Engineer: The target is a glutaredoxin from Gammaproteobacteria: MSEIIIYAKDYCPYCKTAKALMKSLNWQFHEIDVTHNATAFAEMVSLSQRKTVPQIFIKGEHIGGCDDFKAYLKQRGALSVSGDE

The starting nanobody, numbered sequentially along its chain, is: QVQLQESGGGLVQAGGSLRLSCAASGSIISDYAVDWDRQAPGKQRELVATINDDGLIAYADSVKGRFTISRDNAKNTVYLQMNSLKPEDTAVYYCNASEDDPDHGEYTYWGQGTQVTVSS

A model of the two together, with the target as the first chain:
């Protein structure tokens, strides 16, 4: 299984979209909620150099936000649900 | 859309202090995550400090304990208090504001920058 970490806020619709994609693929992920967690927020900023959510890491590599994650999946064929395989 | 105007830069001796201001108009600044970034000549732009819409704060390691970011909602302004300044802090400082989603936040709003020069 891939190690997937998502930094998120509980009210963020793009965070919900990214998590729903992960769930639809049966991918395991670790969610770090930064909404009220200053330490987690500072960690996200340090690792991503970004101040917004979501921020997604796969096997330690910073993938980015929700659109970056969709592009990542498309490159690997994981979003090709209508694909024949 | 939000407009940002930085002020407070200038020339200061090492060990001195400056306070930068990022005054916002057109929107309420507390609805945004706000950075102070800096860029020295020939260097990449780097994040210095941030305060998000929930009031959470983060700093670059190079400025921890010396710089303080804050927000005054009544003045619609974000500040960067810079103490114990070093020549290495010399740069153009920019504020920027963005929404909580990098994909949606393609609209990051930037100020024009303010020069900070720290003499030895």
């Amino acid at each position: 299984m891939s190690e997937i970490i998502i930094y998120a806020k509980d009210y963020c619709p793009y965070c919900k979209t990214a998590k729903a994609l992960m769930k639809s693929l049966n991918w395991q992920f670790h969610e770090i909620d930064v909404t009220h967690n200053a330490t987690a927020f500072a960690e996200m900023v340090s690792l991503s150099q970004r101040k917004t959510v979501p921020q997604i890491f796969i096997k330690g590599e910073h993938i980015g936000g929700c659109d970056d994650f969709k592009a990542y999946l498309k490159q690997r064929g994981a979003l090709s649900v209508s694909g024949d395989e | 859309q939000v407009q940002l105007q930085e002020s407070g830069g200038g020339l200061v001796q090492a060990g001195g202090s400056l306070r930068l201001s990022c005054a916002a108009s057109g929107s309420i600044i507390s609805d945004y995550a706000v950075d102070w970034d800096r860029q020295a000549p020939g260097k990449q732009r780097e994040l210095v400090a941030t305060i998000n819409d929930d009031g959470l704060i983060a700093y670059a390691d190079s400025v921890k304990g010396r710089f303080t970011i804050s927000r005054d909602n009544a003045k619609n302004t974000v500040y960067l208090q810079m103490n114990s300044l070093k020549p290495e802090d010399t740069a153009v400082y920019y504020c920027n504001a963005s929404e909580d989603d990098p994909d949606h936040g393609e609209y990051t709003y930037w100020g024009q920058g303010t020069q900070v020069t720290v003499s030895s």

Analyst: Every structure and effect here comes from computer prediction, not measurement.

Engineer: What do D100->Y and H104->L do in the binder's CDR3?

Analyst: The variant is predicted to bind more weakly. D100 packs against target K9 and V53 and forms a salt bridge with K9, which tyrosine cannot do. H104 only grazes target Y14. The variant has no reliable placement, so its new contacts are unknown.

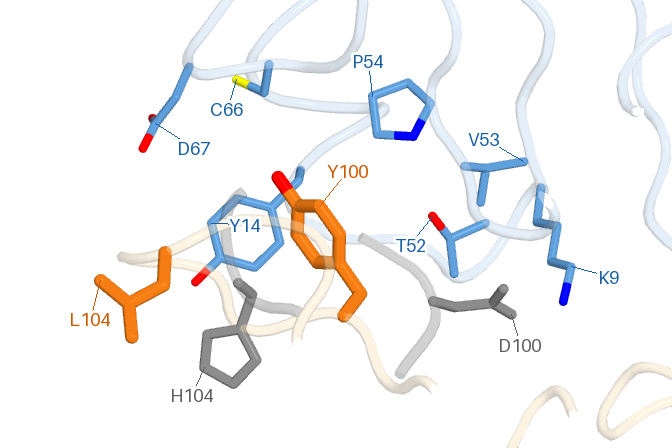
D100->Y and H104->L overlaid on the earlier pose near target K9, Y14 and V53, with old side chains gray, new ones orange and target residues blue. Throughout, dashed lines are the polar contacts of just the one model drawn; the text follows the consensus of the predictions, so the two can differ.

Engineer: How about T50->S and N52->T in CDR2?

Analyst: Predicted binding is weaker. Both original residues rest against target F41, and T50 also meets V45 and K51. The shorter replacements may cover that surface less well, though how the variant sits is uncertain.

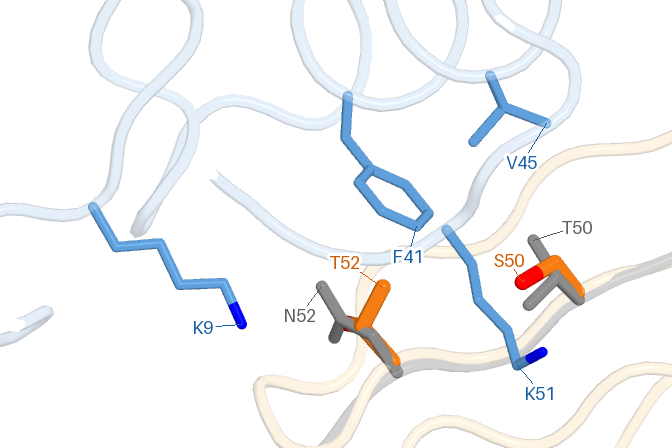
T50->S and N52->T overlaid on the earlier pose near target F41, V45 and K51.

Engineer: And I57->L in CDR2 with D100->T?

Analyst: This pair is predicted to bind worse, with no dependable arrangement. I57 only brushes target F41 and A42, so losing D100's charge beside target K9 is the likelier cause, though neither change is isolated.

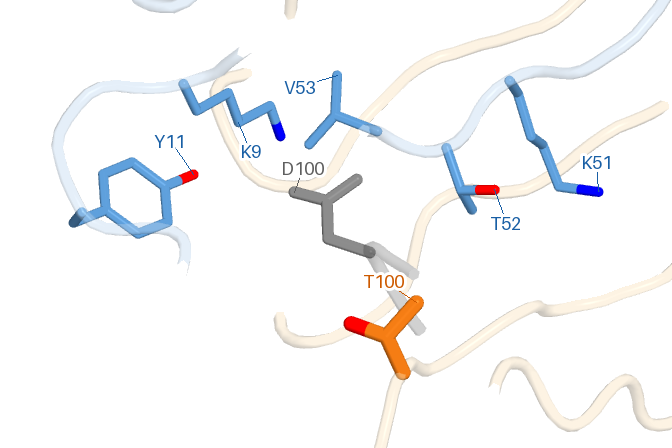
D100->T overlaid on the earlier pose near target K9 and V53.

Engineer: What about L56->Y in CDR2 and D101->S in CDR3?

Analyst: Together they are predicted to be damaging. L56 fits against target A38 and F41, where a ring may be too bulky. D101 lies against target Y14 and makes a backbone-to-backbone hydrogen bond with V53. Without a clear docking position, either change could be responsible.

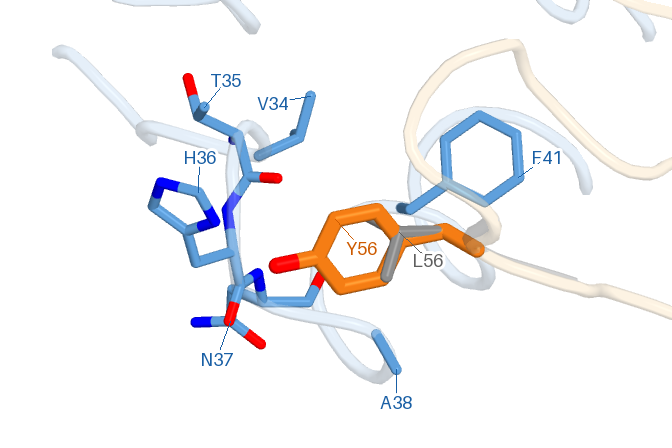
L56->Y overlaid on the earlier pose near target A38 and F41.

Engineer: What happens with A58->Y in CDR2 and P102->R in CDR3?

Analyst: The variant is predicted to bind more tightly and becomes the best design so far. A58 touches target F41, A42 and V45, while Y58 lies along that helix over A42, V45 and S46. R102 gives up proline's contact with target T52 and just reaches Y14. Binder L47 and T50 lose contact with V45. The broad ring may suit the helix surface, but the changes share the credit.

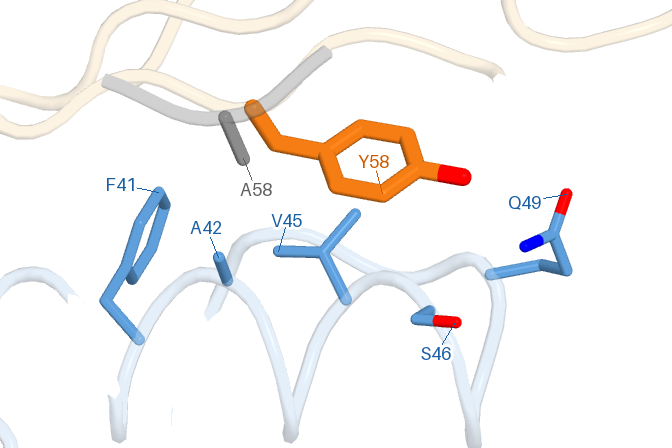
A58->Y beside target A42, V45 and S46.

Engineer: With those kept, what does N52->D do?

Analyst: Predicted binding is far weaker, and the complex becomes uncertain. N52 packs against target F41. Aspartate is nearly the same shape, so the likely problem is a charge against that nonpolar ring, or the loss of the amide's hydrogen-bond donor.

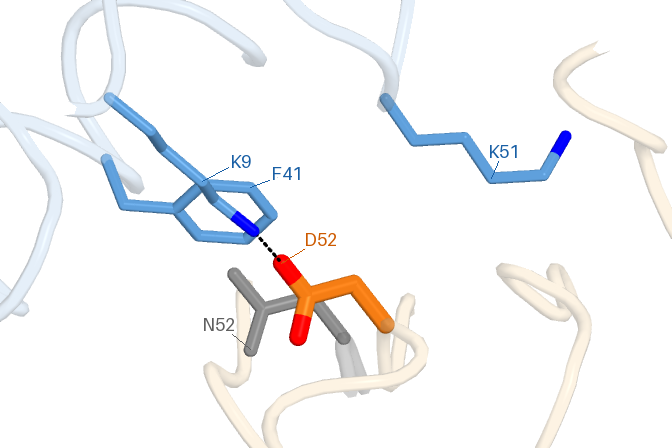
N52->D near target K9, F41 and K51.

Engineer: And D100->Y together with R102->I?

Analyst: That is predicted to bind much worse, with no trustworthy fit. D100's salt bridge to target K9 is again impossible, and a branched hydrocarbon replaces the arginine at the edge of target Y14. Their effects cannot be separated.

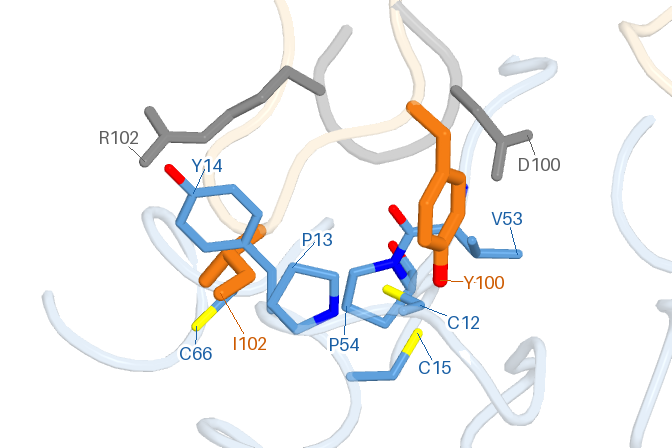
D100->Y and R102->I overlaid on the earlier pose near target C12, Y14 and V53.

Engineer: Suppose R102->I comes with Y58->A instead?

Analyst: The pair is predicted to be very damaging, leaving the binding geometry unresolved. Alanine removes the ring covering target A42, V45 and S46. That may matter, but isoleucine at 102 could also be the cause.

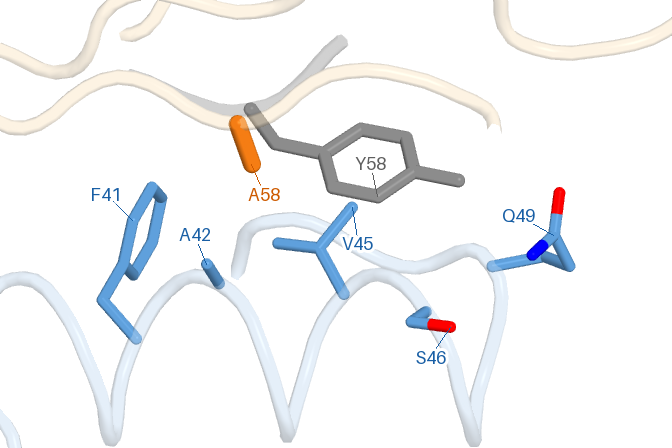
Y58->A beside target A42, V45 and S46.

Engineer: What about R102->Y alone?

Analyst: It is predicted to bind more weakly. Tyrosine packs against target C12, P13 and Y14, where arginine hardly touches, but binder D103 now sits near the like charge of target D68. Arginine's positive charge may suit this acidic neighborhood better than extra packing does.

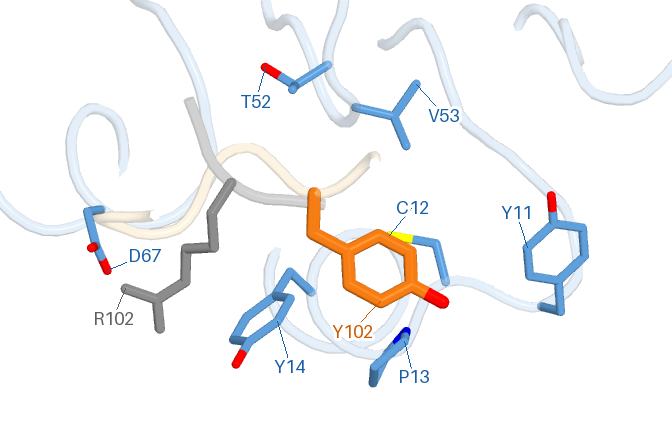
R102->Y beside target C12, P13 and Y14.

Engineer: How do D35->Y in CDR1 and D53->R in CDR2 fare?

Analyst: Predicted binding is much weaker, with no convincing placement. Binder D35 forms a salt bridge with target K51, and binder D53 with target K9. Tyrosine may crowd K51, while arginine would bring a positive charge toward K9. Either could account for the drop.

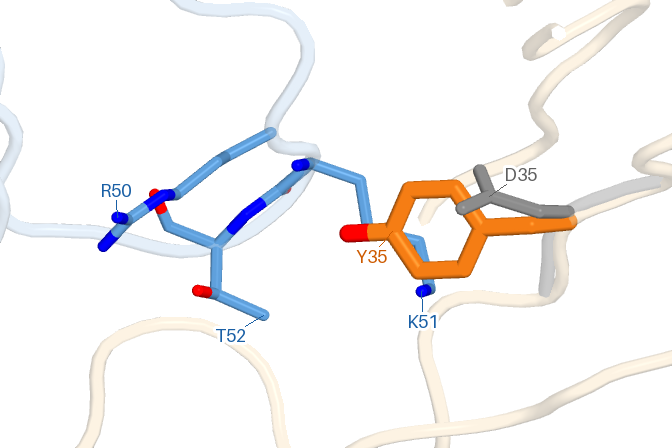
D35->Y overlaid on the earlier pose near target R50, K51 and T52.

Engineer: And I57->D with D101->W?

Analyst: The variant is predicted to bind worse. Position 57 still only skims target F41 and A42. Tryptophan extends position 101's packing from target Y14 to C12, P13 and V53, and binder L56 picks up target H36 and N37. These added contacts do not explain the loss.

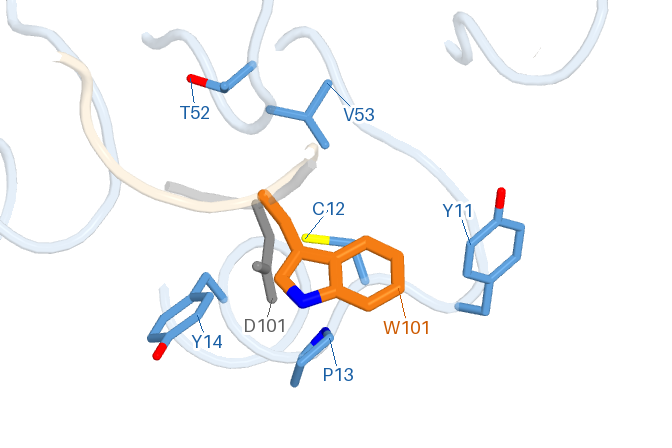
D101->W beside target C12, P13, Y14 and V53.

Engineer: What comes of S98->A and E99->R in CDR3?

Analyst: They are predicted to be advantageous, so both enter the best design so far. Alanine loses serine's hydrogen bond to target K51 and only grazes K51 and T52. Position 99 has only glancing contact with T52 either way. The contacts offer no explanation, though the loop's shape or charge balance may improve.

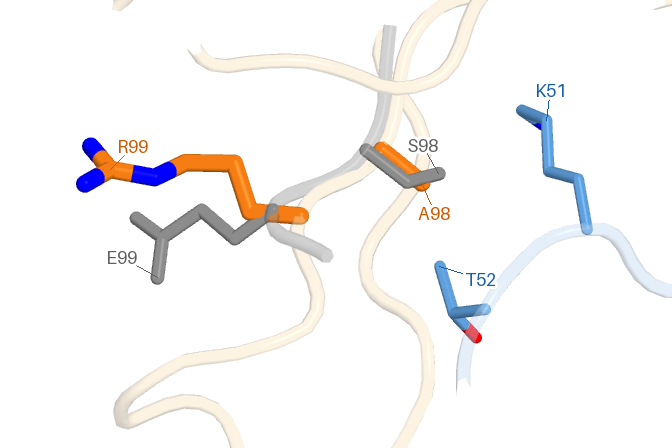
S98->A and E99->R near target K51 and T52.

Engineer: From there, what about L56->V and D100->G?

Analyst: This variant is predicted to bind far more weakly, and its position is unclear. Valine has less reach toward target A38 and F41. Glycine removes the side chain that pairs with target K9, packs against V53 and now hydrogen-bonds to V53's backbone. It may also loosen the loop.

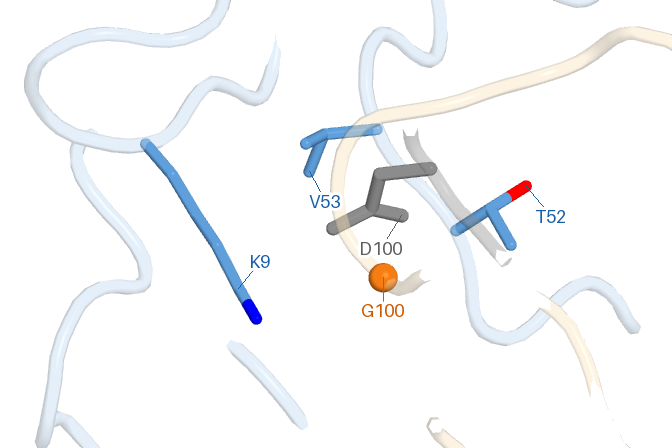
D100->G near target K9, T52 and V53.

Engineer: And L56->H with H104->N?

Analyst: Predicted binding is far weaker, without a reliable complex. H104 has no consistent target contact, so suspicion falls on the polar histidine replacing leucine against target A38 and F41, although that change is not isolated.

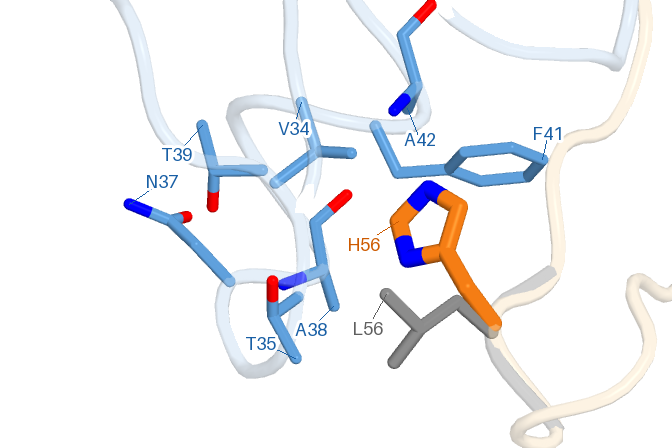
L56->H overlaid on the earlier pose near target A38 and F41.

Engineer: What does R99->S do by itself?

Analyst: It is predicted to be very damaging, and the docking becomes uncertain. R99 only brushes target T52, so direct contacts do not explain this. A long side chain here may help support CDR3.

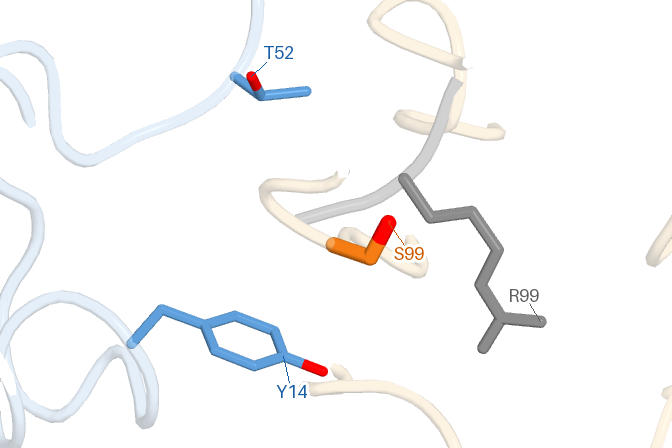
R99->S near target Y14 and T52.

Engineer: How about A33->T in CDR1 with T50->V?

Analyst: The pair is predicted to bind better and joins the best design so far. T33 keeps alanine's contact with target K51 and adds T52. V50 still packs against target F41 and K51, with a methyl replacing the hydroxyl, which may suit the ring and the lysine's hydrocarbon stem. Binder D101 gains packing against target G65 and hydrogen bonds with T52 and the D67 backbone. Hydrogen bonds from binder D54 to target Y11 and from D100 to target V53 are lost. Neither change can take sole credit.

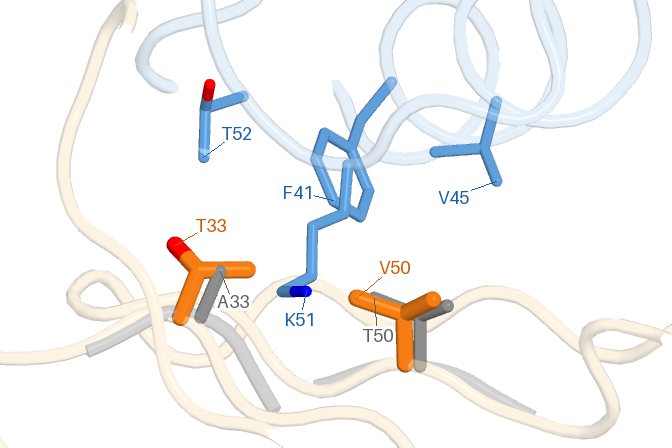
A33->T and T50->V beside target F41, K51 and T52.

Engineer: And D35->S on top of that?

Analyst: Predicted binding is stronger, making this the best design so far. Serine trades the salt bridge with target K51 for a hydrogen bond and still packs against it. Binder N96 gains a backbone hydrogen bond to K51, and D54 regains its bond to target Y11, while framework L47 loses contact with target Q49. A small, neutral partner may let the lysine settle better.

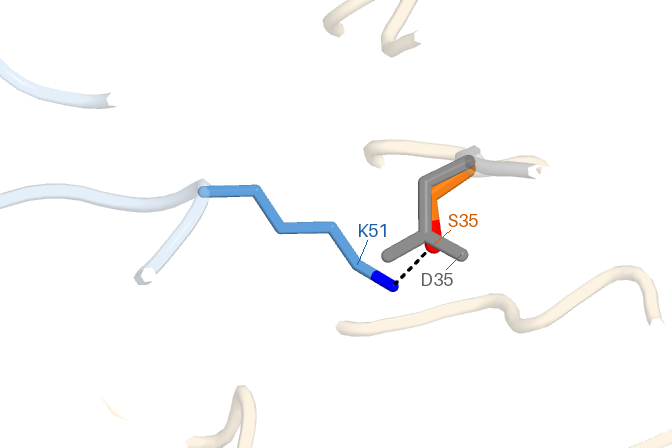
D35->S beside target K51.

Engineer: What about I57->T with D100->V?

Analyst: That is predicted to bind much more weakly. Position 57 stays at the fringe of target F41 and A42. D100 pairs with target K9 and packs against C12 and V53, whereas valine lies against Y14 and T52. Binder T33 loses target T52, N96 its backbone bond to K51, and D101 its packing against Y14. Losing the K9 anchor may displace the loop, though two changes are involved.

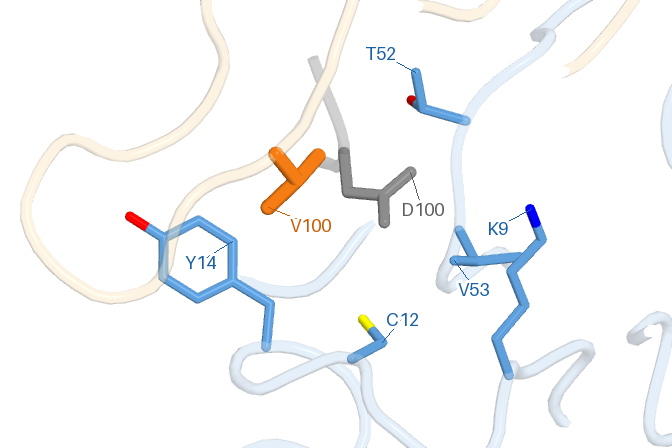
D100->V near target K9, C12, Y14, T52 and V53.

Engineer: Which design is best overall?

Analyst: The one carrying A33->T, D35->S, T50->V, A58->Y, S98->A, E99->R and P102->R. It is predicted to bind far better than the start, with a confidently modelled interface: QVQLQESGGGLVQAGGSLRLSCAASGSIISDYTVSWDRQAPGKQRELVAVINDDGLIYYADSVKGRFTISRDNAKNTVYLQMNSLKPEDTAVYYCNAARDDRDHGEYTYWGQGTQVTVSS

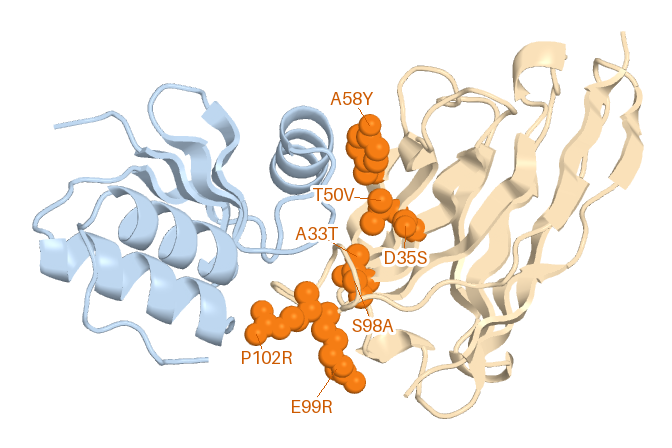
The final complex, with the target pale blue, the binder pale orange and side chains that differ from the start as orange spheres.

Engineer: So what does this target want from a binder?

Analyst: The predictions favor covering the target helix from A38 to S46 with uncharged side chains: binder V50, N52 and L56 around F41, and the Y58 ring over A42, V45 and S46. At target K51 they favor small, neutral polar neighbors, namely binder T33, S35 and N96, with no need for a salt bridge.

Target K9, in contrast, pairs with acids at binder 53 and 100. Every variant replacing D100 is predicted to bind worse, although each carries a second change. The rest of CDR3 supplies polar partners: D101 hydrogen-bonds with target T52, V53, C66 and D67, R102 meets Y14 and forms a salt bridge with D67, and D103 and H104 engage R50. Binder R99 is favored over serine despite little contact.

The predictions argue against a charge at binder 52 and, less directly, against replacing L56 or putting bulk at 35. They also discourage large aromatics at 101 or 102, where extra packing against target C12, P13 and Y14 comes with weaker predicted binding.